# Editing an antibody Fv against an MGMT family protein

The starting design is an antibody Fv modelled against an MGMT family protein from a Thermoproteota archaeon.

Target sequence: MYVKLARHPREKFWSALLLISAIPRGRVTTYGELARALGTSPRAAGNYASRNPFPLIVPCHRVIRSDMRIGGYSYGPIVKASILMAEGIHVEFDTGKVDPSKVVRAEDLMRLRRVLGVVGYE

Starting design: VH: EVQLVESGPALVKPTQTLTLTCSFSGFSPSDPVLIISWIRQPPGKALEWLALILDVLGFRYITYSSSLKTRLTISKDTSKSQVVLTMTNMDPVDTATYYCARVKVGKSDEDRGMDLWGRGTLVTVSS VL: QPVLTQPPSASGTPGQRVTISCSGSSSNLGKLYVSWYQQVPGTAPKLLIYGDNKRASGVPDRFSGSKSATSASLAISGLQSEDEADYYCAATGSYTLNFVVFGGGTKLTVL

Folding the sequences together gives this model.
């Protein structure tokens, strides 16, 4: 079996969704760490996360800003904060910040993706 | 049209557990976010928040008033348009009208408010 | 949880402007998201103001809300007899719904 290699902008979008899917419940990553794992800019990583067509299945609520603030979400920031808190991640009521110890770094995120298995494309 | 109706016993004896149901109807299928809050008001006294449940596509977030959290449980059955509140170890000071209310939240902003209330149900706790 | 303090009563005559205050237990009410409710005796509360200063659907423009770092205010201009009711401020976190708190309420009498 051979893998057809597609090297255009949409390959990074699917890689972003796979990396986001690897973020464990009770943990987060940042757009900056996601960008480092993708080899792209934080702005591009943010665009990929925001275009996630499967909210709650692909857990884009676990991607927050590099300043530790939760940021936006498909169902609004209040729903995002509520989902994170239900997952055991405290969100400060006044700043919207999350404890930095909850952040999965790019290196660990890439390792977790490999454990979950990257399937070749047809 | 969205409607909320509280139901439960009018009279409860001290130490018993109160169970209240908030039935809702007329929701929009295009809005996957449901947020229900419980509030009580003793006769002639102020409103007191009790608990809140947020449901988005079956995912749940629940929070309780800190002073009452050991006595409260809130739940929602996914097969029913109902939210249930239980309160243990009832006492005469818990005599109040109990309300459920919908909390509306904005998608792109932080706007929120209890924009729809049930009419309330009076619960009297007496020997 | 923060505590919200309101005066227990307020009064005015028809046509006057009345303000009802709501102060927090800390000086940082600006870190909270404030809403206001009207309750006519014998009825359920109704939302008047959300987002500190935004009127709910159907609420007359003579009702307005404001907030500073230390207090929030509900103003009723052109006071009418039908405005006689109890008024409650409520607050939650600016970024969360992990708590809700109500003020003690203010009974408004229209003389």
């Amino acid at each position: 079996m051979y893998v057809k290699l597609a090297r255009h902008p949409r390959e990074k979008f699917w890689s972003a969704l796979l990396l986001i899917s690897a973020i464990p419940r009770g943990r987060v990553t940042t757009y900056g760490e996601l960008a480092r794992a993708l080899g792209t800019s934080p702005r591009a990583a943010g665009n990929y996360a925001s275009r996630n067509p499967f909210p709650l299945i692909v857990p884009c609520h676990r991607v927050i800003r590099s300043d530790m603030r939760i940021g936006g979400y498909s169902y609004g920031p209040i729903v995002k904060a509520s989902i994170l808190m239900a997952e055991g991640i405290h969100v400060e009521f006044d700043t919207g910040k999350v404890d930095p110890s909850k952040v999965v770094r790019a290196e660990d995120l890439m390792r977790l993706r490999r454990v979950l298995g990257v399937v070749g494309y047809e | 049209e969205v409607q909320l109706v509280e139901s439960g016993p009018a009279l409860v004896k001290p130490t018993q557990t109160l169970t209240l149901t908030c039935s809702f109807s007329g929701f929009s299928p295009s809005d996957p976010v449901l947020i229900i809050s419980w509030i009580r008001q003793p006769p002639g006294k102020a409103l007191e928040w009790l608990a809140l449940i947020l449901d988005v596509l079956g995912f749940r977030y629940i929070t309780y008033s800190s002073s009452l959290k050991t006595r409260l449980t809130i739940s929602k059955d996914t097969s029913k348009s109902q939210v249930v509140l239980t309160m243990t170890n009832m006492d005469p000071v818990d005599t109040a009208t109990y309300y459920c209310a919908r909390v509306k939240v904005g998608k792109s902003d932080e706007d929120r408010g209890m924009d729809l209330w049930g009419r309330g149900t009076l619960v009297t706790v007496s020997s | 949880q923060p505590v919200l303090t309101q005066p227990p009563s307020a009064s005015g005559t028809p046509g006057q402007r009345v303000t009802i205050s709501c102060s927090g237990s800390s000086s940082n009410l600006g870190k909270l998201y404030v809403s206001w409710y009207q309750q006519v005796p014998g009825t359920a509360p109704k939302l008047l103001i959300y987002g500190d200063n935004k009127r709910a659907s159907g609420v007359p423009d003579r009702f307005s809300g404001s907030k500073s770092a230390t207090s929030a205010s509900l103003a009723i201009s052109g006071l009418q007899s039908e405005d006689e009711a109890d008024y409650y401020c409520a607050a939650t976190g600016s970024y969360t719904l992990n708590f809700v708190v109500f003020g003690g309420g203010t009974k408004l009498t229209v003389l």

Numbering runs sequentially along each chain, and binder residues are labelled VH or VL. VH sits on a target helix and its neighbouring loops: VH Leu54, Val56, Leu57, Phe59 and Tyr61 in CDR-H2 cover target Leu56, Tyr75, Val79, Ser82, Ile83, Met85 and Ala86. VL gathers around target Phe93 in another loop, where VL Ser94 and Tyr95 form backbone hydrogen bonds.

All structures and binding outcomes here are computed predictions, not measurements. Each round edits the parent, meaning the best design so far.

## Round 1: VL L32I and G93N

With VL L32I and G93N, predicted affinity falls sharply. In the parent, VL Leu32 rests against target Phe93 and VL Gly93 grazes it. The variant has no reliable pose, so crowding around that ring is only a possible explanation. Neither edit is kept.

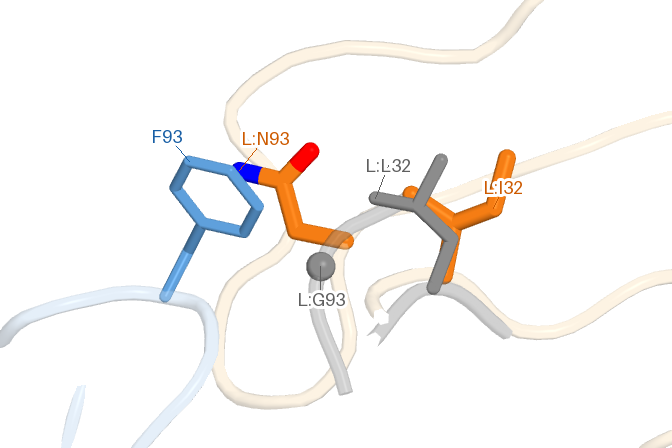
VL G93N and L32I beside target Phe93, with old side chains gray, new ones orange and target residues blue. Only one of the repeated predictions is pictured each time, with dashes for its possible hydrogen bonds; a bond that most other predictions lack is treated as absent in the text.

## Round 2: VH L54N and VL S94R

Pairing VH L54N with VL S94R is predicted to improve binding. VH Leu54 lies against target Val79, whereas its polar replacement hydrogen-bonds to target Ser82. VL Arg94 preserves the backbone bond to target Phe93. The new hydrogen bond may help, but the two edits cannot be separated. Both enter the parent.

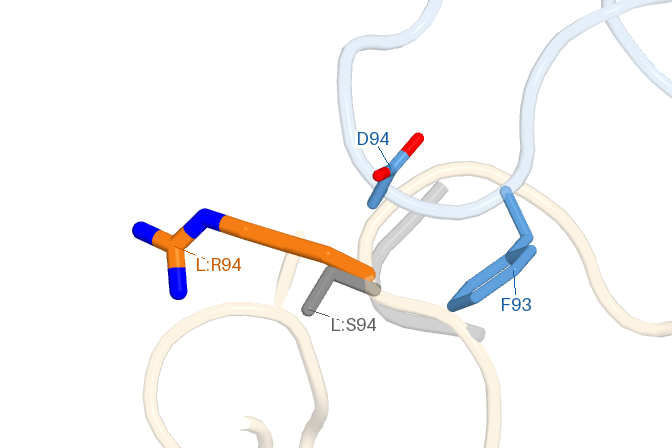
VL S94R with target Phe93 and Asp94.

## Round 3: VH V105Y, VL R94L and VL F99L

A variant carrying VH V105Y, VL R94L and VL F99L is predicted to bind far worse. In the parent, VH Val105 meets target Ile78, while VL Arg94 and Phe99 engage target Phe93. Tyrosine may be too bulky beside the helix, but the variant cannot be placed with confidence. The parent stays.

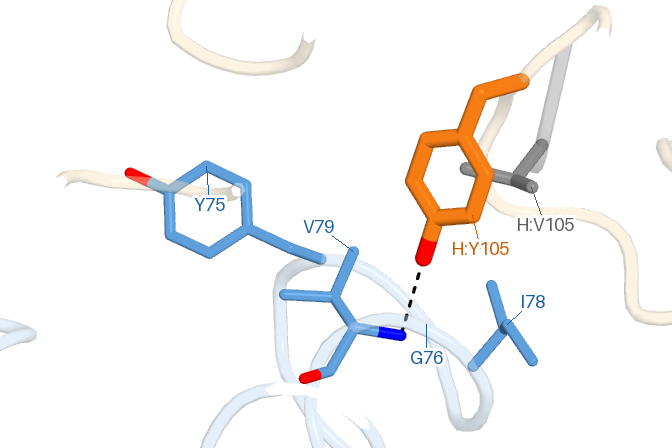
VH V105Y with target Tyr75, Gly76, Ile78 and Val79.

## Round 4: VH D109T

VH D109T makes the modelled interaction stronger. In CDR-H3, the aspartate only brushes target Pro77, whereas threonine settles against it. Losing a charge and gaining a methyl group plausibly suits proline's nonpolar ring. The edit is carried forward.

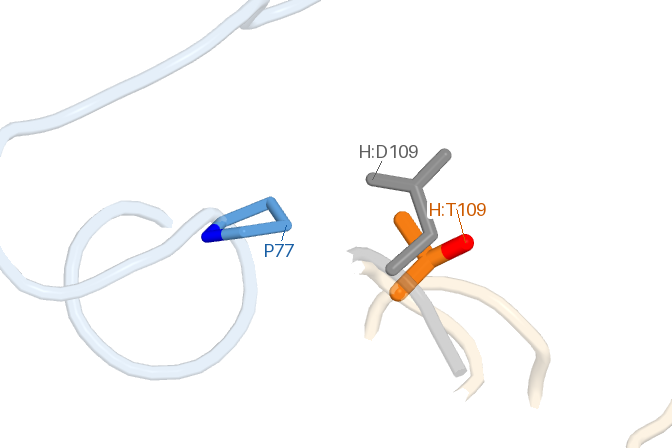
VH D109T with target Pro77.

## Round 5: VH P32M, VH F59M and VL R94W

Predicted affinity is much lower with VH P32M, VH F59M and VL R94W. VH Phe59 spans target His61, Ile83, Ala86 and Glu87, but methionine retains only the last. VH Met32 adds target Leu56, and VL Trp94 keeps the backbone bond. Losing the broad aromatic contact is a plausible cause, though not an isolated one. All three edits are dropped.

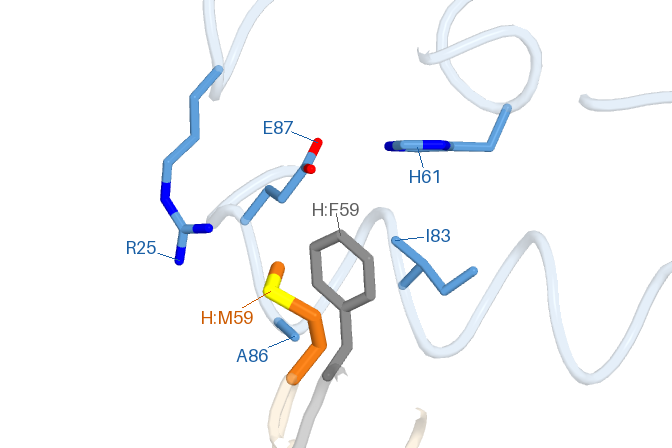
VH F59M with target His61, Ile83, Ala86 and Glu87.

## Round 6: VH V56F and VL G93P

Together, VH V56F and VL G93P are predicted to impair binding severely. VH Val56 contacts target Val79 and Ile83, and phenylalanine extends this to target Leu56, Tyr73 and Tyr75. VL Pro93 meets target Phe93 more fully than glycine does. However, VH Leu57 loses target Tyr73, Tyr75 and Ile83, so the ring may gain contacts at its neighbour's expense. The parent is unchanged.

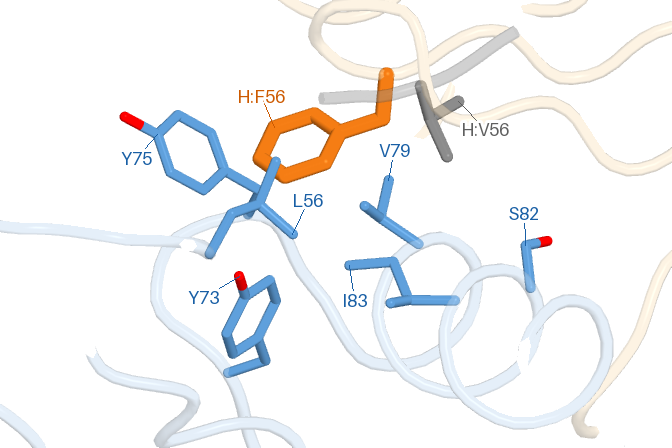
VH V56F with target Leu56, Tyr73, Tyr75, Val79 and Ile83.

## Round 7: VH V56F and R112Y

The modelled interaction gets much weaker with VH V56F and R112Y. The phenylalanine now also reaches target Pro55, and VH Leu57 loses the same partners. VH Arg112 skims target Ile78, while tyrosine finds no lasting contact. The pair is discarded.

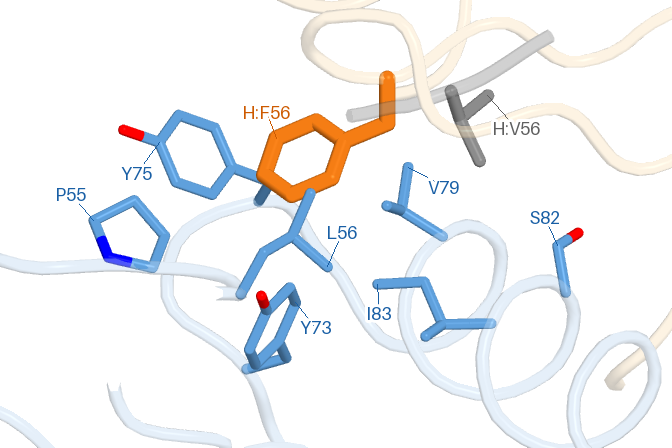
VH V56F with target Pro55, Leu56, Tyr73, Tyr75, Val79 and Ile83.

## Round 8: VH R60P and Y61H

After VH R60P and Y61H, predicted affinity falls steeply. Proline gives up the arginine's faint contact with target Ala86. Histidine keeps the tyrosine's partners, target Met85 and Ala86, and adds target Ser82. Nearby, VH Leu57 and Phe59 both leave target Ile83, suggesting that CDR-H2 shifts, perhaps because proline restricts its backbone. Neither edit is retained.

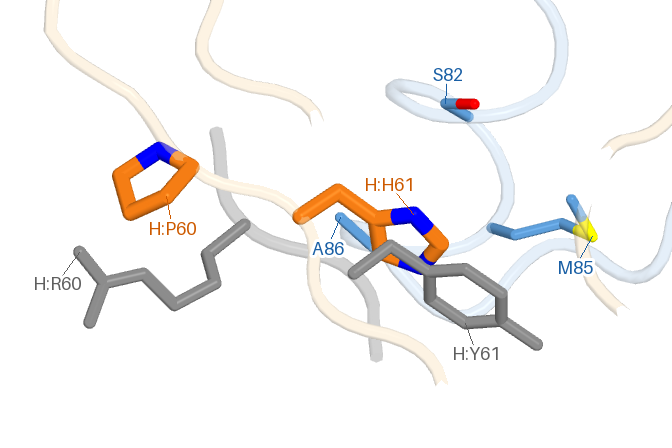
VH Y61H and R60P with target Ser82, Met85 and Ala86.

## Round 9: VH V56F

On its own, VH V56F gives a design predicted to bind far worse. The ring adds target Leu56 and Tyr75 to valine's contacts, but VH Leu57 again loses target Tyr73, Tyr75 and Ile83. This parent's loop seems to accommodate the extra bulk poorly, and valine stays.

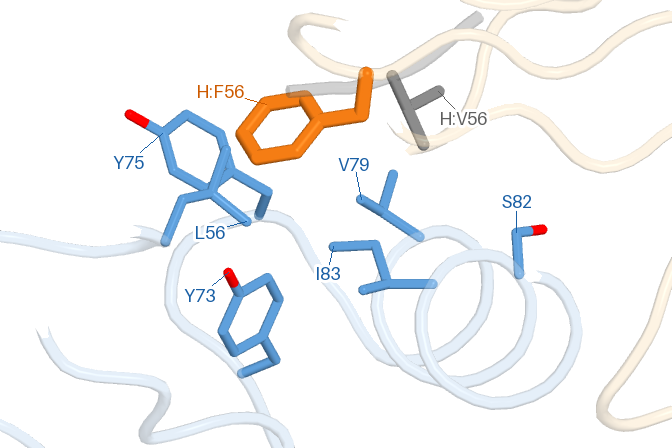
VH V56F among target Leu56, Tyr73, Tyr75, Val79, Ser82 and Ile83.

## Round 10: VH N54T, K107I and S108L

Combining VH N54T, K107I and S108L greatly lowers predicted affinity. Two hydrogen bonds disappear: VH Asn54 to target Ser82, and VH Lys107 to the backbone of target Ser74. Threonine still touches target Ser82, but isoleucine makes only glancing contacts and leucine no stable ones. The lost bonds may explain the drop. The parent stands.

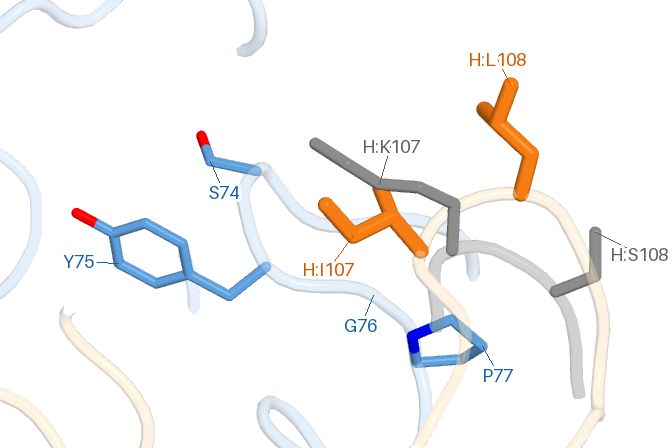
VH K107I and S108L with target Ser74, Tyr75, Gly76 and Pro77.

## Round 11: VH S108P

VH S108P is predicted to impair binding strongly. Serine and proline both scarcely reach target Pro77, so direct contacts do not explain the result. Proline may strain the CDR-H3 backbone, and it is not kept.

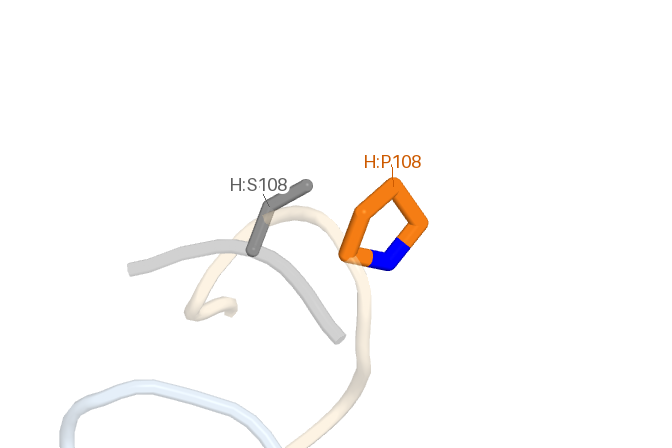
VH S108P, with the old binder laid onto the new pose and no target residue close enough to draw.

## Round 12: VH N54L, VH V56F and VL G93P

With VH N54L, VH V56F and VL G93P, predicted affinity rises. Restoring VH Leu54 sacrifices the hydrogen bond to target Ser82. VH Phe56 reaches beyond valine's partners to target Leu56, Tyr73 and Tyr75, and VL Pro93 rests on target Phe93. This becomes the parent.

The variant differs from that of round 6 only at VH position 54, so leucine there reverses the outcome. Perhaps releasing the hydrogen bond lets CDR-H2 seat the ring better. VH Leu57 still loses target Tyr73 and Tyr75, so those losses alone cannot explain the earlier drops.

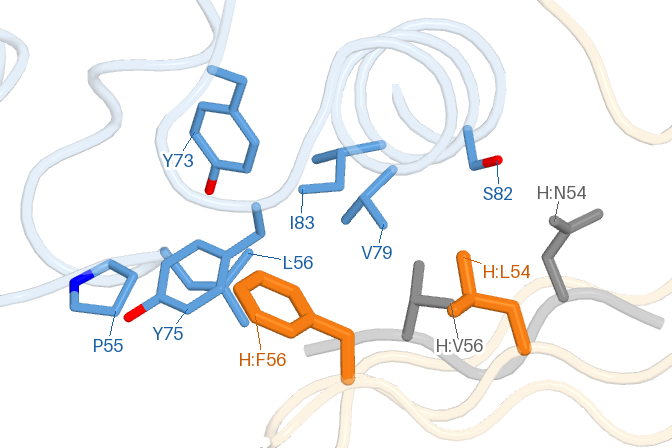
VH V56F and N54L with target Leu56, Tyr73, Tyr75, Val79, Ser82 and Ile83.

## Round 13: VH L57I and Y61D

VH L57I and Y61D leave predicted affinity about the same. Isoleucine keeps target Pro55 and adds target Leu56. Aspartate loses the tyrosine's contact with target Met85 but hydrogen-bonds to target Ser82. Gains and losses may cancel, and the parent is retained.

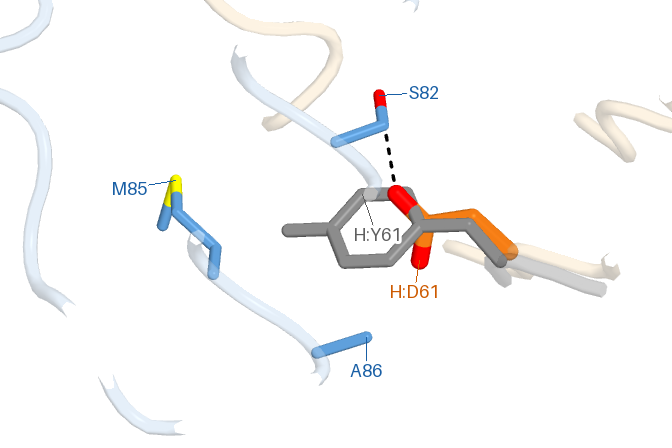
VH Y61D with target Ser82, Met85 and Ala86.

## Round 14: VH Y61P

The modelled interaction gets weaker with VH Y61P. Tyrosine lies against target Ser82 and Met85, whereas proline only grazes target Ser82 and Ala86. Proline probably lacks both the reach of tyrosine and the hydrogen bonding of aspartate. The edit is dropped.

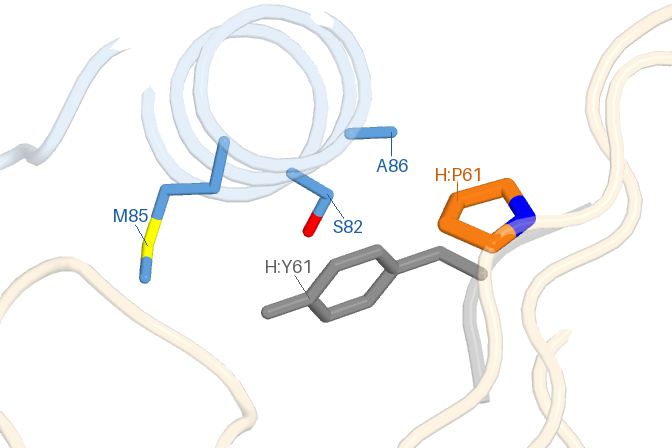
VH Y61P with target Ser82, Met85 and Ala86.

## Round 15: VH S108L

Predicted binding is essentially unchanged by VH S108L. Like serine, leucine hardly meets target Pro77, so the larger hydrophobic side chain appears to gain little. Serine stays.

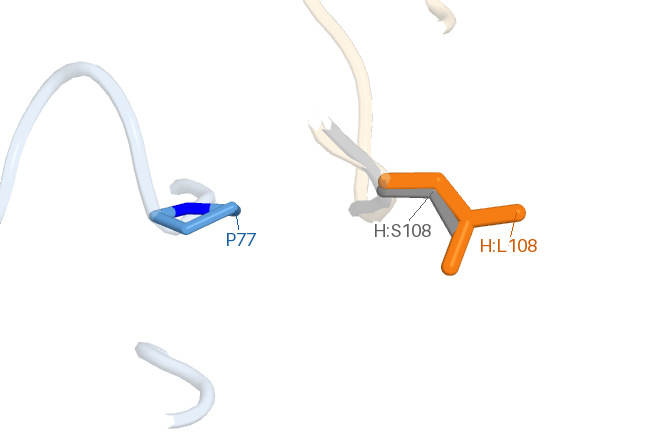
VH S108L with target Pro77.

## The final design

The best design comes from round 12 and is predicted to bind far better than the start. It carries VH V56F and D109T with VL G93P and S94R, while VH position 54 is back to leucine.

Final design: VH: EVQLVESGPALVKPTQTLTLTCSFSGFSPSDPVLIISWIRQPPGKALEWLALILDFLGFRYITYSSSLKTRLTISKDTSKSQVVLTMTNMDPVDTATYYCARVKVGKSTEDRGMDLWGRGTLVTVSS VL: QPVLTQPPSASGTPGQRVTISCSGSSSNLGKLYVSWYQQVPGTAPKLLIYGDNKRASGVPDRFSGSKSATSASLAISGLQSEDEADYYCAATPRYTLNFVVFGGGTKLTVL

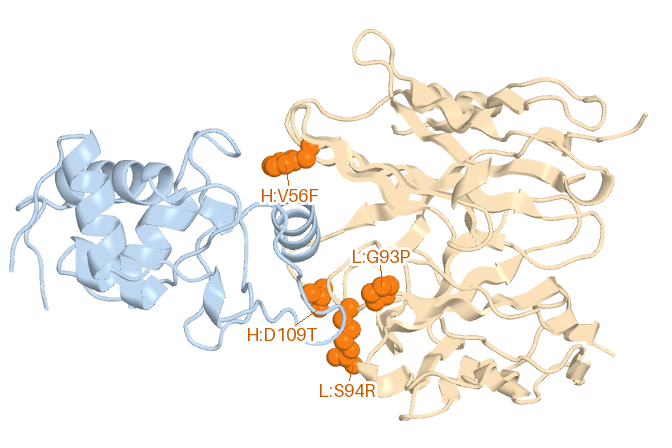
The final complex, with the target pale blue, the binder pale orange and side chains that differ from the start as orange spheres.

## What this target wants from a binder

The predictions favor aromatic side chains at VH positions 56 and 59, covering the nonpolar surface around target Leu56, Tyr75, Val79 and Ile83. VH Phe56 is favored only in the combination with VH Leu54 and VL Pro93. VH position 61 seems to need either packing against the helix or a hydrogen bond to target Ser82.

In CDR-H3, the clearest preference is threonine over aspartate at VH position 109, against target Pro77. The favored design also keeps VH Val105 on target Ile78 and VH Lys107 bonded to target Ser74. Around target Phe93, it combines packing from VL Leu32, Pro93, Tyr95 and Thr96 with backbone bonds from VL Arg94 and Tyr95, though none of these is tested alone.

The predictions disfavor proline at VH positions 61 and 108, and VH Phe56 alongside VH Asn54. Extra contacts do not by themselves raise predicted affinity, so judge each side chain together with its neighbours.